# Substitutions in a nanobody against RPABC1

The nanobody covered a surface of helices, loops and strands where hydrophobic side chains lay among charged ones. This surface belonged to RPABC1 from Gigasporaceae, a subunit shared by DNA-directed RNA polymerases I, II and III. Every complex described here was modeled, so the outcomes are predictions rather than measurements.

Target sequence, possibly a single domain: MAYETYNKITSEDEFMRMFRIYRTTHEMLKDRGYVVPEGFDKYNYFHRHCVRDGELVKELMMFQVQKEHYPGDRILVLFPDIKTIGINYMKDVCVRLRDLEIGKAIIIYPGTFTIQASKAVQSMNTTEESLYKVELFSERELVVNITQHEFVPKHIVLSAEEKRALLKK

Starting nanobody: QVQLVQSGGGLVQAGGSLRLSCAASVRLSSFRMIGWYRQAPGKQRELVADIYSGGRTRYADSGKGRFTISRDNAKNTVYLQMNRLKPEDTAVYYCHAILILSPGEEAWGQGTQVTVSS

This is the structural model for those sequences.
Amino acid sequence: MAYETYNKITSEDEFMRMFRIYRTTHEMLKDRGYVVPEGFDKYNYFHRHCVRDGELVKELMMFQVQKEHYPGDRILVLFPDIKTIGINYMKDVCVRLRDLEIGKAIIIYPGTFTIQASKAVQSMNTTEESLYKVELFSERELVVNITQHEFVPKHIVLSAEEKRALLKK
Amino acid sequence: QVQLVQSGGGLVQAGGSLRLSCAASVRLSSFRMIGWYRQAPGKQRELVADIYSGGRTRYADSGKGRFTISRDNAKNTVYLQMNRLKPEDTAVYYCHAILILSPGEEAWGQGTQVTVSS
């Protein structure tokens, strides 16, 4: 993987921002029927799991959860610290999903995607033979109030709006 | 249960090189992070280098520019190449990993002595 990451996260303000995203993400999954760890809503839990030697490591924010009555129904949640997500990152995600035997992923991205990476996600979500479904959320979307119940993947929403705009012409 | 088996290490003259190995009992994709800590006598255990699931690496200042962490996914093995070794690098080096599927679960290797003579 290239050195296209953001600067080190060492400030409490950034810790709190990332904690809010982390907490909102867990709440979204709880609302979907996944069993989430007790304490996910406590800063001390976040700090213990994600902060190492005074640095927040976003890759340690990664977690997996499963449905209460369907333990095989699992989803992997990733928080890449990558400015532009490319095809190599998406290939790594697929290898990880295969090795963990997980069919679904959520990627909470801080920046943007290459054209190839965007197409790969679209293909995974629409191809009958695909073993994996991947949802994309911007970090900005998940800093907001956790009482919002309509979390819509950014990729899917933007695609629909773009199509509607084109059809109006 | 995840096992981390270390190899390498030993006695080396100042300015020399050593390569430490850490072989995991599972695929490396099972870890959020795997890396190396060290502990010199009478000192606290300190980070040396980490490699994260996405391939990002992190280095402590004491070894930055001299140490390189790498992985071989086919062999489920992580390496620490240590060049231009100094007497202050003398310590027990521990392989350390954090798992994806067991939140909060960590694994530690058995420790490898590195001794750098002046």

Residues are numbered sequentially along each chain, not by an antibody scheme. Each mutant was compared with the baseline, the best design up to that point.

1. The substitution E106R reversed the charge of a CDR3 residue that had no steady contact with the target. The mutant ranked about level with the baseline and was set aside. The new arginine lay near target R52, but any repulsion between them apparently mattered little.

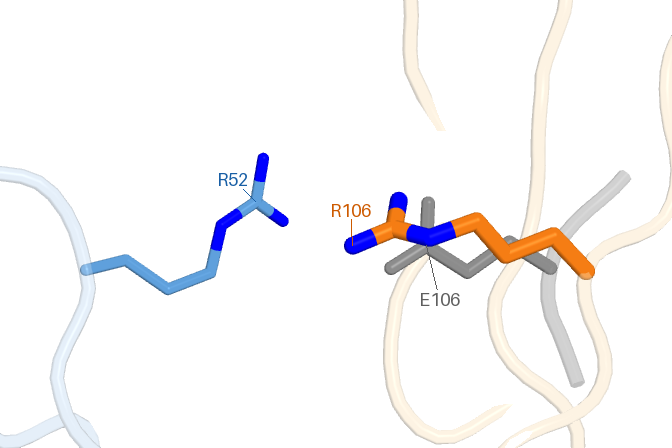
E106R is shown with the old side chain in gray, the new one in orange and target R52 in blue. These views use one predicted model apiece and draw its polar contacts as dashes; the text counts only contacts that most of the models share.

2. G54L and R56L placed two leucines in CDR2, where G54 had grazed target E59 and R96, and R56 had formed a salt bridge with target E55. The pair was predicted to diminish binding greatly. No reliable pose emerged, so crowding at position 54 and loss of the salt bridge remained only possible causes.

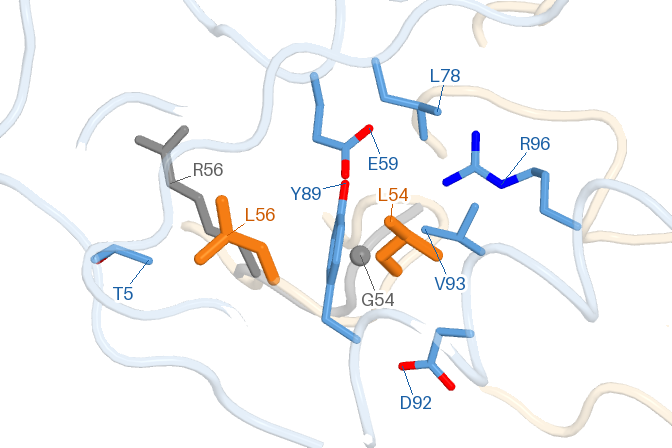
G54L and R56L are shown with target residues including E59, D92 and R96.

3. R27G removed a CDR1 side chain that packed against target D99 and formed a salt bridge with it, while lying near target R98. Predicted binding was essentially unchanged, and the baseline stood. Glycine made no steady contact, so relief from the like charge may have offset the lost attraction.

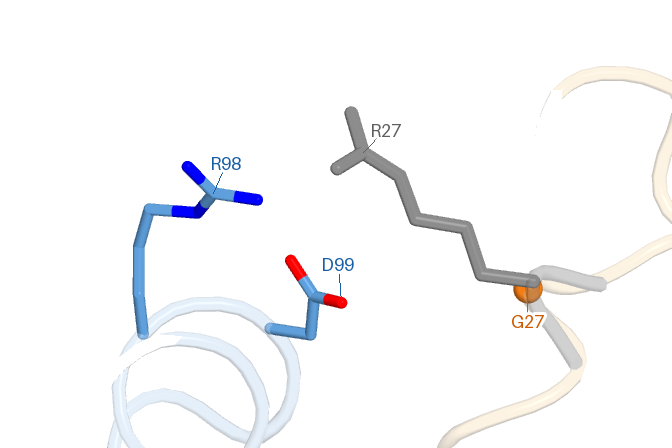
R27G is shown beside target R98 and D99.

4. R32F was combined with G55L. In CDR1, R32 had rested on target L60 and M62 and hydrogen-bonded to the M62 backbone, whereas G55 in CDR2 had no lasting contact. This mutant ranked far lower and could not be placed with confidence. A phenyl ring cannot donate that hydrogen bond, although the leucine might also have distorted CDR2.

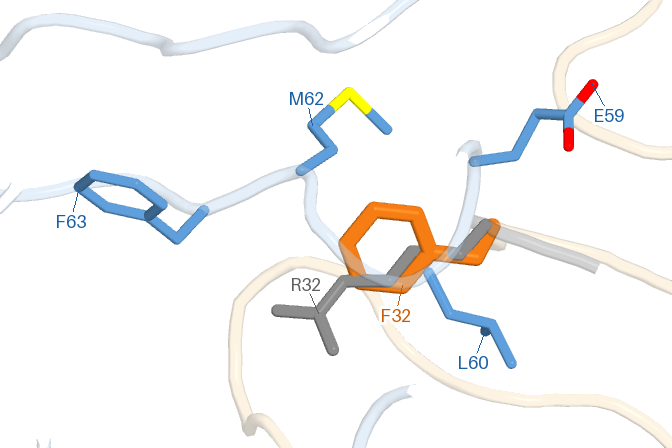
R32F is shown with target E59, L60, M62 and F63.

5. S53M replaced a CDR2 serine that hydrogen-bonded to target R96. The ranking hardly moved, and serine was retained. Methionine packed against R96 and made a backbone hydrogen bond to target E59, while binder R56 gained contacts with target Y6 and D81. The new interactions probably balanced the one lost.

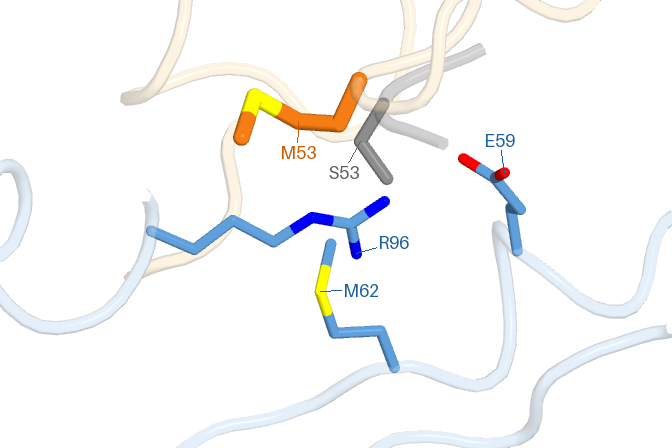
S53M is shown with target E59, M62 and R96.

6. Y52L and L101V shortened two side chains: Y52 in CDR2 had lain against target V57, E59 and L60, and L101 in CDR3 against target Q64. The mutant was comparable by the score and was not kept. L52 still covered V57 and E59, but V101 scarcely reached Q64. Binder R32 and M33 made new contacts with target L60, perhaps in compensation.

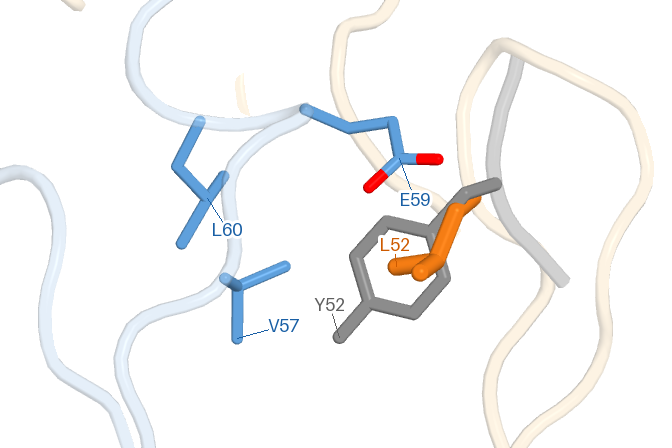
Y52L is shown against target V57, E59 and L60.

7. R32D and R56K replaced two arginines, the first in contact with target L60 and M62, the second paired with target E55. By the score, the mutant was far inferior. Its pose was uncertain and neither substitution was isolated, but aspartate was the likelier cause, being short and unable to donate a hydrogen bond to a backbone carbonyl.

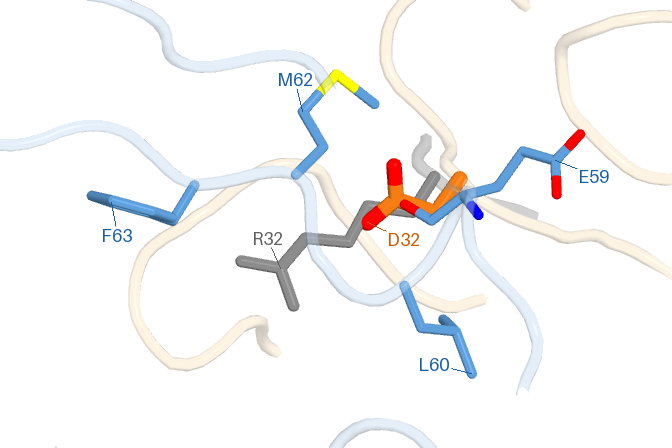
R32D is shown with target E59, L60, M62 and F63.

8. G54S and L101F enlarged the glycine that brushed target E59 and R96 and the leucine that leaned on target Q64. Together they were predicted to boost binding greatly, and the mutant became the baseline. S54 packed against E59 and hydrogen-bonded to it, F101 rested on Q64, and binder I100 gained a backbone-to-backbone hydrogen bond with Q64. A hydroxyl suited to the carboxylate, a better seated CDR3, or both could explain the gain.

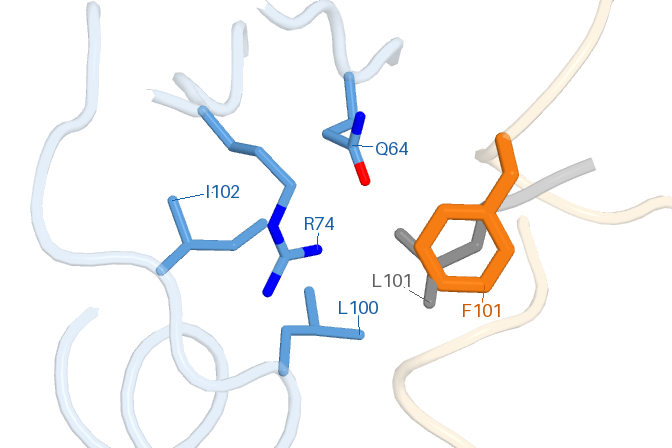
L101F is shown among target Q64, R74, L100 and I102.

9. S29N was paired with S102L. In CDR1, S29 had hydrogen-bonded to target D99 and touched target L100, while S102 in CDR3 had no steady partner. The mutant ranked higher, and both substitutions were carried forward. N29 packed against target R96 and D99 and hydrogen-bonded to both, whereas L102 only skimmed target Q64. An amide can both donate and accept hydrogen bonds, which plausibly suited these oppositely charged residues, although its contribution was not isolated.

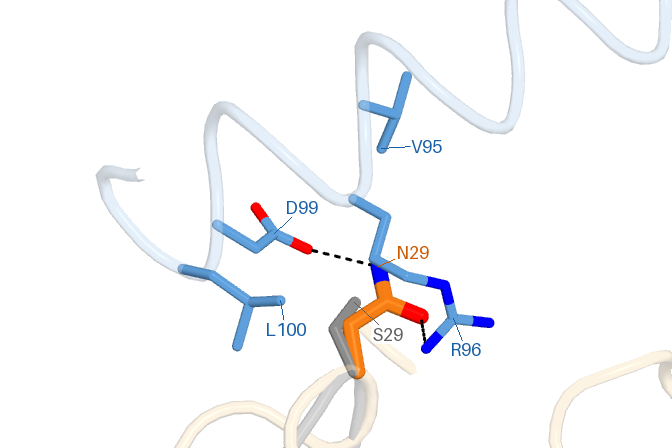
S29N is shown beside target V95, R96, D99 and L100.

10. R32K exchanged the arginine that now packed against target L60 and M62 and hydrogen-bonded to both backbones. Superior by the score, this mutant became the baseline. Lysine preserved those interactions, while binder P103 lost its contact with target Y45. The contacts did not explain the gain, though the slimmer side chain may have fitted more easily.

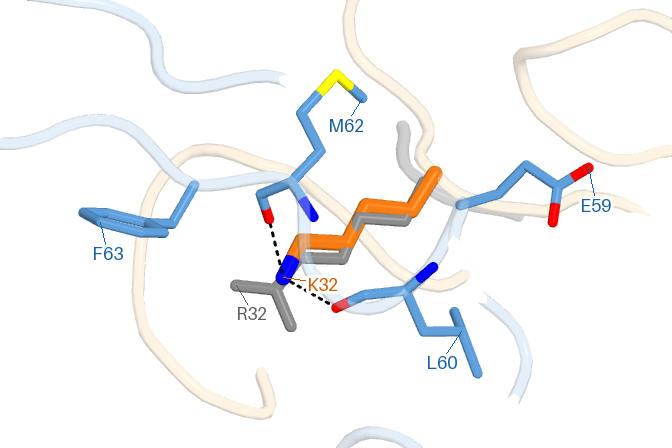
R32K is shown with target E59, L60, M62 and F63.

11. Y52N and P103G altered the tyrosine lying on target V57 and E59 and the CDR3 proline lying on target P37. The mutant ranked far lower. N52 retained only E59, and G103 made a backbone hydrogen bond to target H49. Despite new salt bridges elsewhere, hydrogen bonds from binder N29 to target R96 and from binder S54 to E59 disappeared. Uncovering V57 or loosening CDR3 may have been responsible.

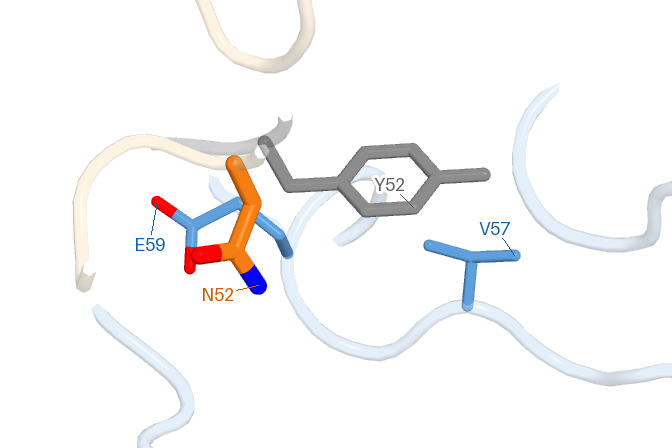
Y52N is shown with target V57 and E59.

12. Y52H and S53I changed the same tyrosine and its neighbor, whose backbone hydrogen-bonded to target R96. They were predicted to diminish binding sharply. H52 hydrogen-bonded to target E59 but left target V57, and I53 packed against R96. Binder N29 lost a hydrogen bond to R96, and binder R58 its salt bridge with target D53. Since methionine had been tolerated at position 53, polarity at 52 or the branching of isoleucine seemed a likelier cause than bulk.

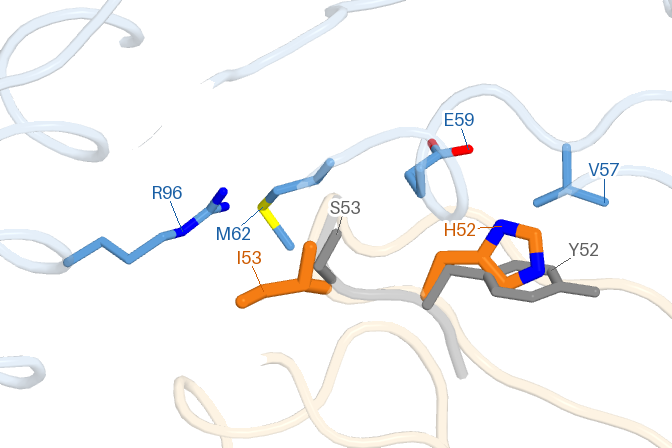
Y52H and S53I are shown with target V57, E59, M62 and R96.

13. N29Y and S54N replaced two hydrogen-bonding residues, the first engaged with target R96 and D99, the second with target E59. The result was inferior by the score. Y29 packed against target R96, D99 and L100 without hydrogen bonds, while N54 still bonded to E59. The missing bonds at position 29 offered one explanation, although binder R56 also lost a salt bridge with E59.

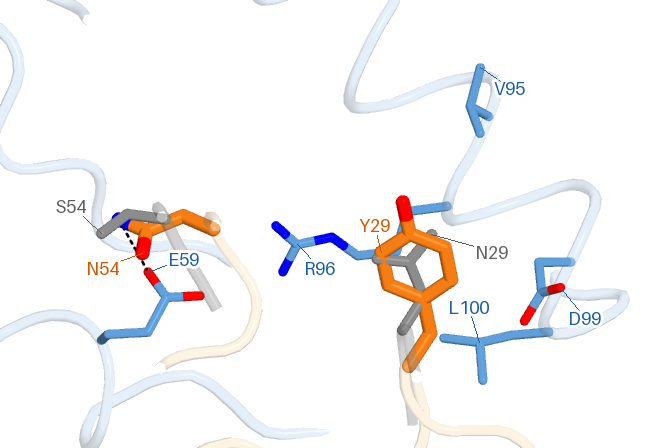
N29Y and S54N are shown with target residues including E59, R96 and D99.

14. F31W enlarged a CDR1 ring that had only slight contact with target M62 and R96. This single substitution ranked far lower. W31 just reached M62, and binder N29 and S53 each lost a hydrogen bond to R96. The larger ring probably disturbed the arrangement of the surrounding loops.

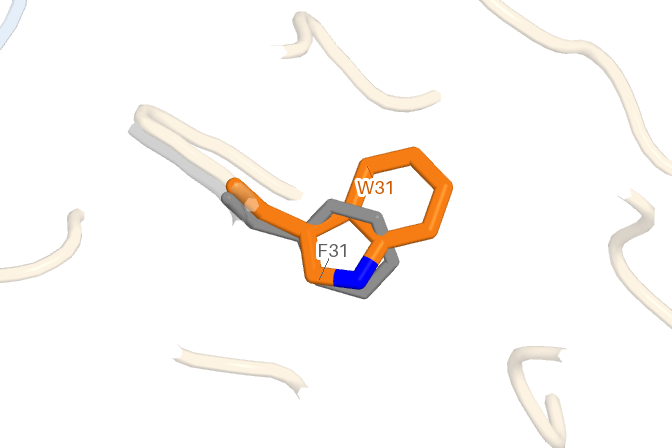
F31W is shown with no target residue close enough to be drawn.

15. N29Q lengthened the amide bonded to target R96 and D99, and S30A trimmed a neighbor that grazed target L100. The pair was predicted to diminish binding. Q29 packed against all three residues but kept a hydrogen bond only to R96. In CDR3, I100 lost contact with target F63, and F101 lost its backbone hydrogen bond to target Q64. The extra methylene may have put the amide out of register.

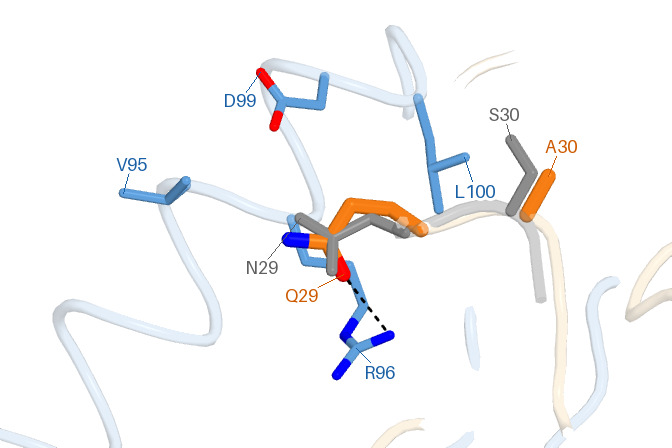
N29Q and S30A are shown beside target V95, R96, D99 and L100.

16. Y52F removed the hydroxyl from the ring covering target V57 and E59. The mutant ranked about the same, so tyrosine stayed. Phenylalanine kept both contacts, suggesting that this position contributed mainly through nonpolar packing.

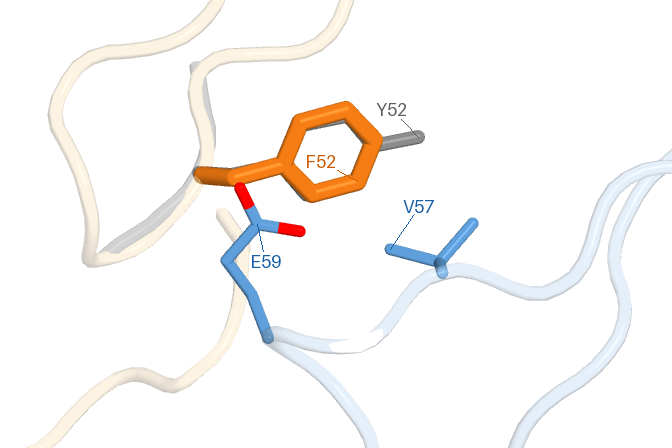
Y52F is shown against target V57 and E59.

17. N29Q was combined with S54P, changing the residues hydrogen-bonded to target R96 and D99 and to target E59, respectively. This mutant was far inferior by the score. The pose shifted and the salt bridges rearranged, leaving Q29 packed only against D99 and P54 in slight contact with target D92 and R96. The drop exceeded that of mutant 15, suggesting an added cost from proline, which restricts the backbone and cannot donate a hydrogen bond.

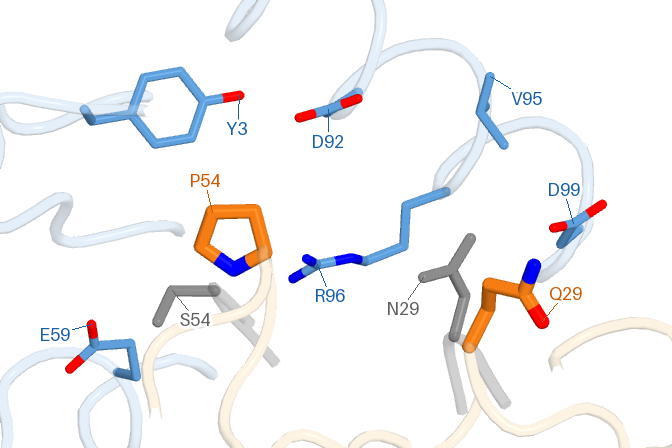
N29Q and S54P are shown with target residues including E59, D92, R96 and D99.

The best design overall was mutant 10, which carried S29N, R32K, G54S, L101F and S102L. It ranked far higher than the starting nanobody, and its interface was modeled with confidence.

Final sequence: QVQLVQSGGGLVQAGGSLRLSCAASVRLNSFKMIGWYRQAPGKQRELVADIYSSGRTRYADSGKGRFTISRDNAKNTVYLQMNRLKPEDTAVYYCHAILIFLPGEEAWGQGTQVTVSS

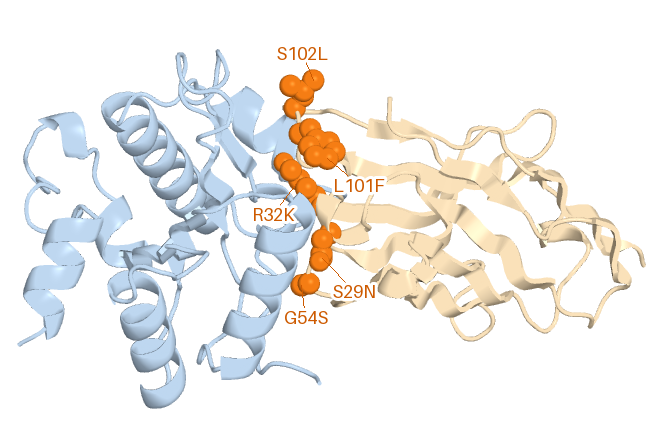
The final complex is shown with the target in pale blue, the binder in pale orange and the side chains that differ from the start as orange spheres.

The predictions favored compact hydrogen-bonding side chains at two binder positions: asparagine at 29, facing target R96 and D99, and serine at 54, facing target E59. Both arrived with CDR3 substitutions, so their individual shares remained uncertain. At binder position 32, a long, positively charged donor suited the backbone of target L60 and M62, with lysine preferred to arginine.

Nonpolar packing complemented these bonds. Tyrosine, phenylalanine or leucine at binder position 52 covered target V57. In CDR3, I98 lay on target L60, I100 on target M62, F63, Q64 and L76, and F101 made a backbone hydrogen bond to Q64. Binder R56 and R58 paired with the acidic target residues D53, E55 and E59, whereas the salt bridge of binder R27 appeared dispensable in the starting design.

The predictions argued most directly against tryptophan at binder position 31. On the less certain evidence of paired substitutions, they also disfavored larger residues at 29, phenylalanine or aspartate at 32, asparagine or histidine at 52, leucine or proline at 54, and replacement of R56.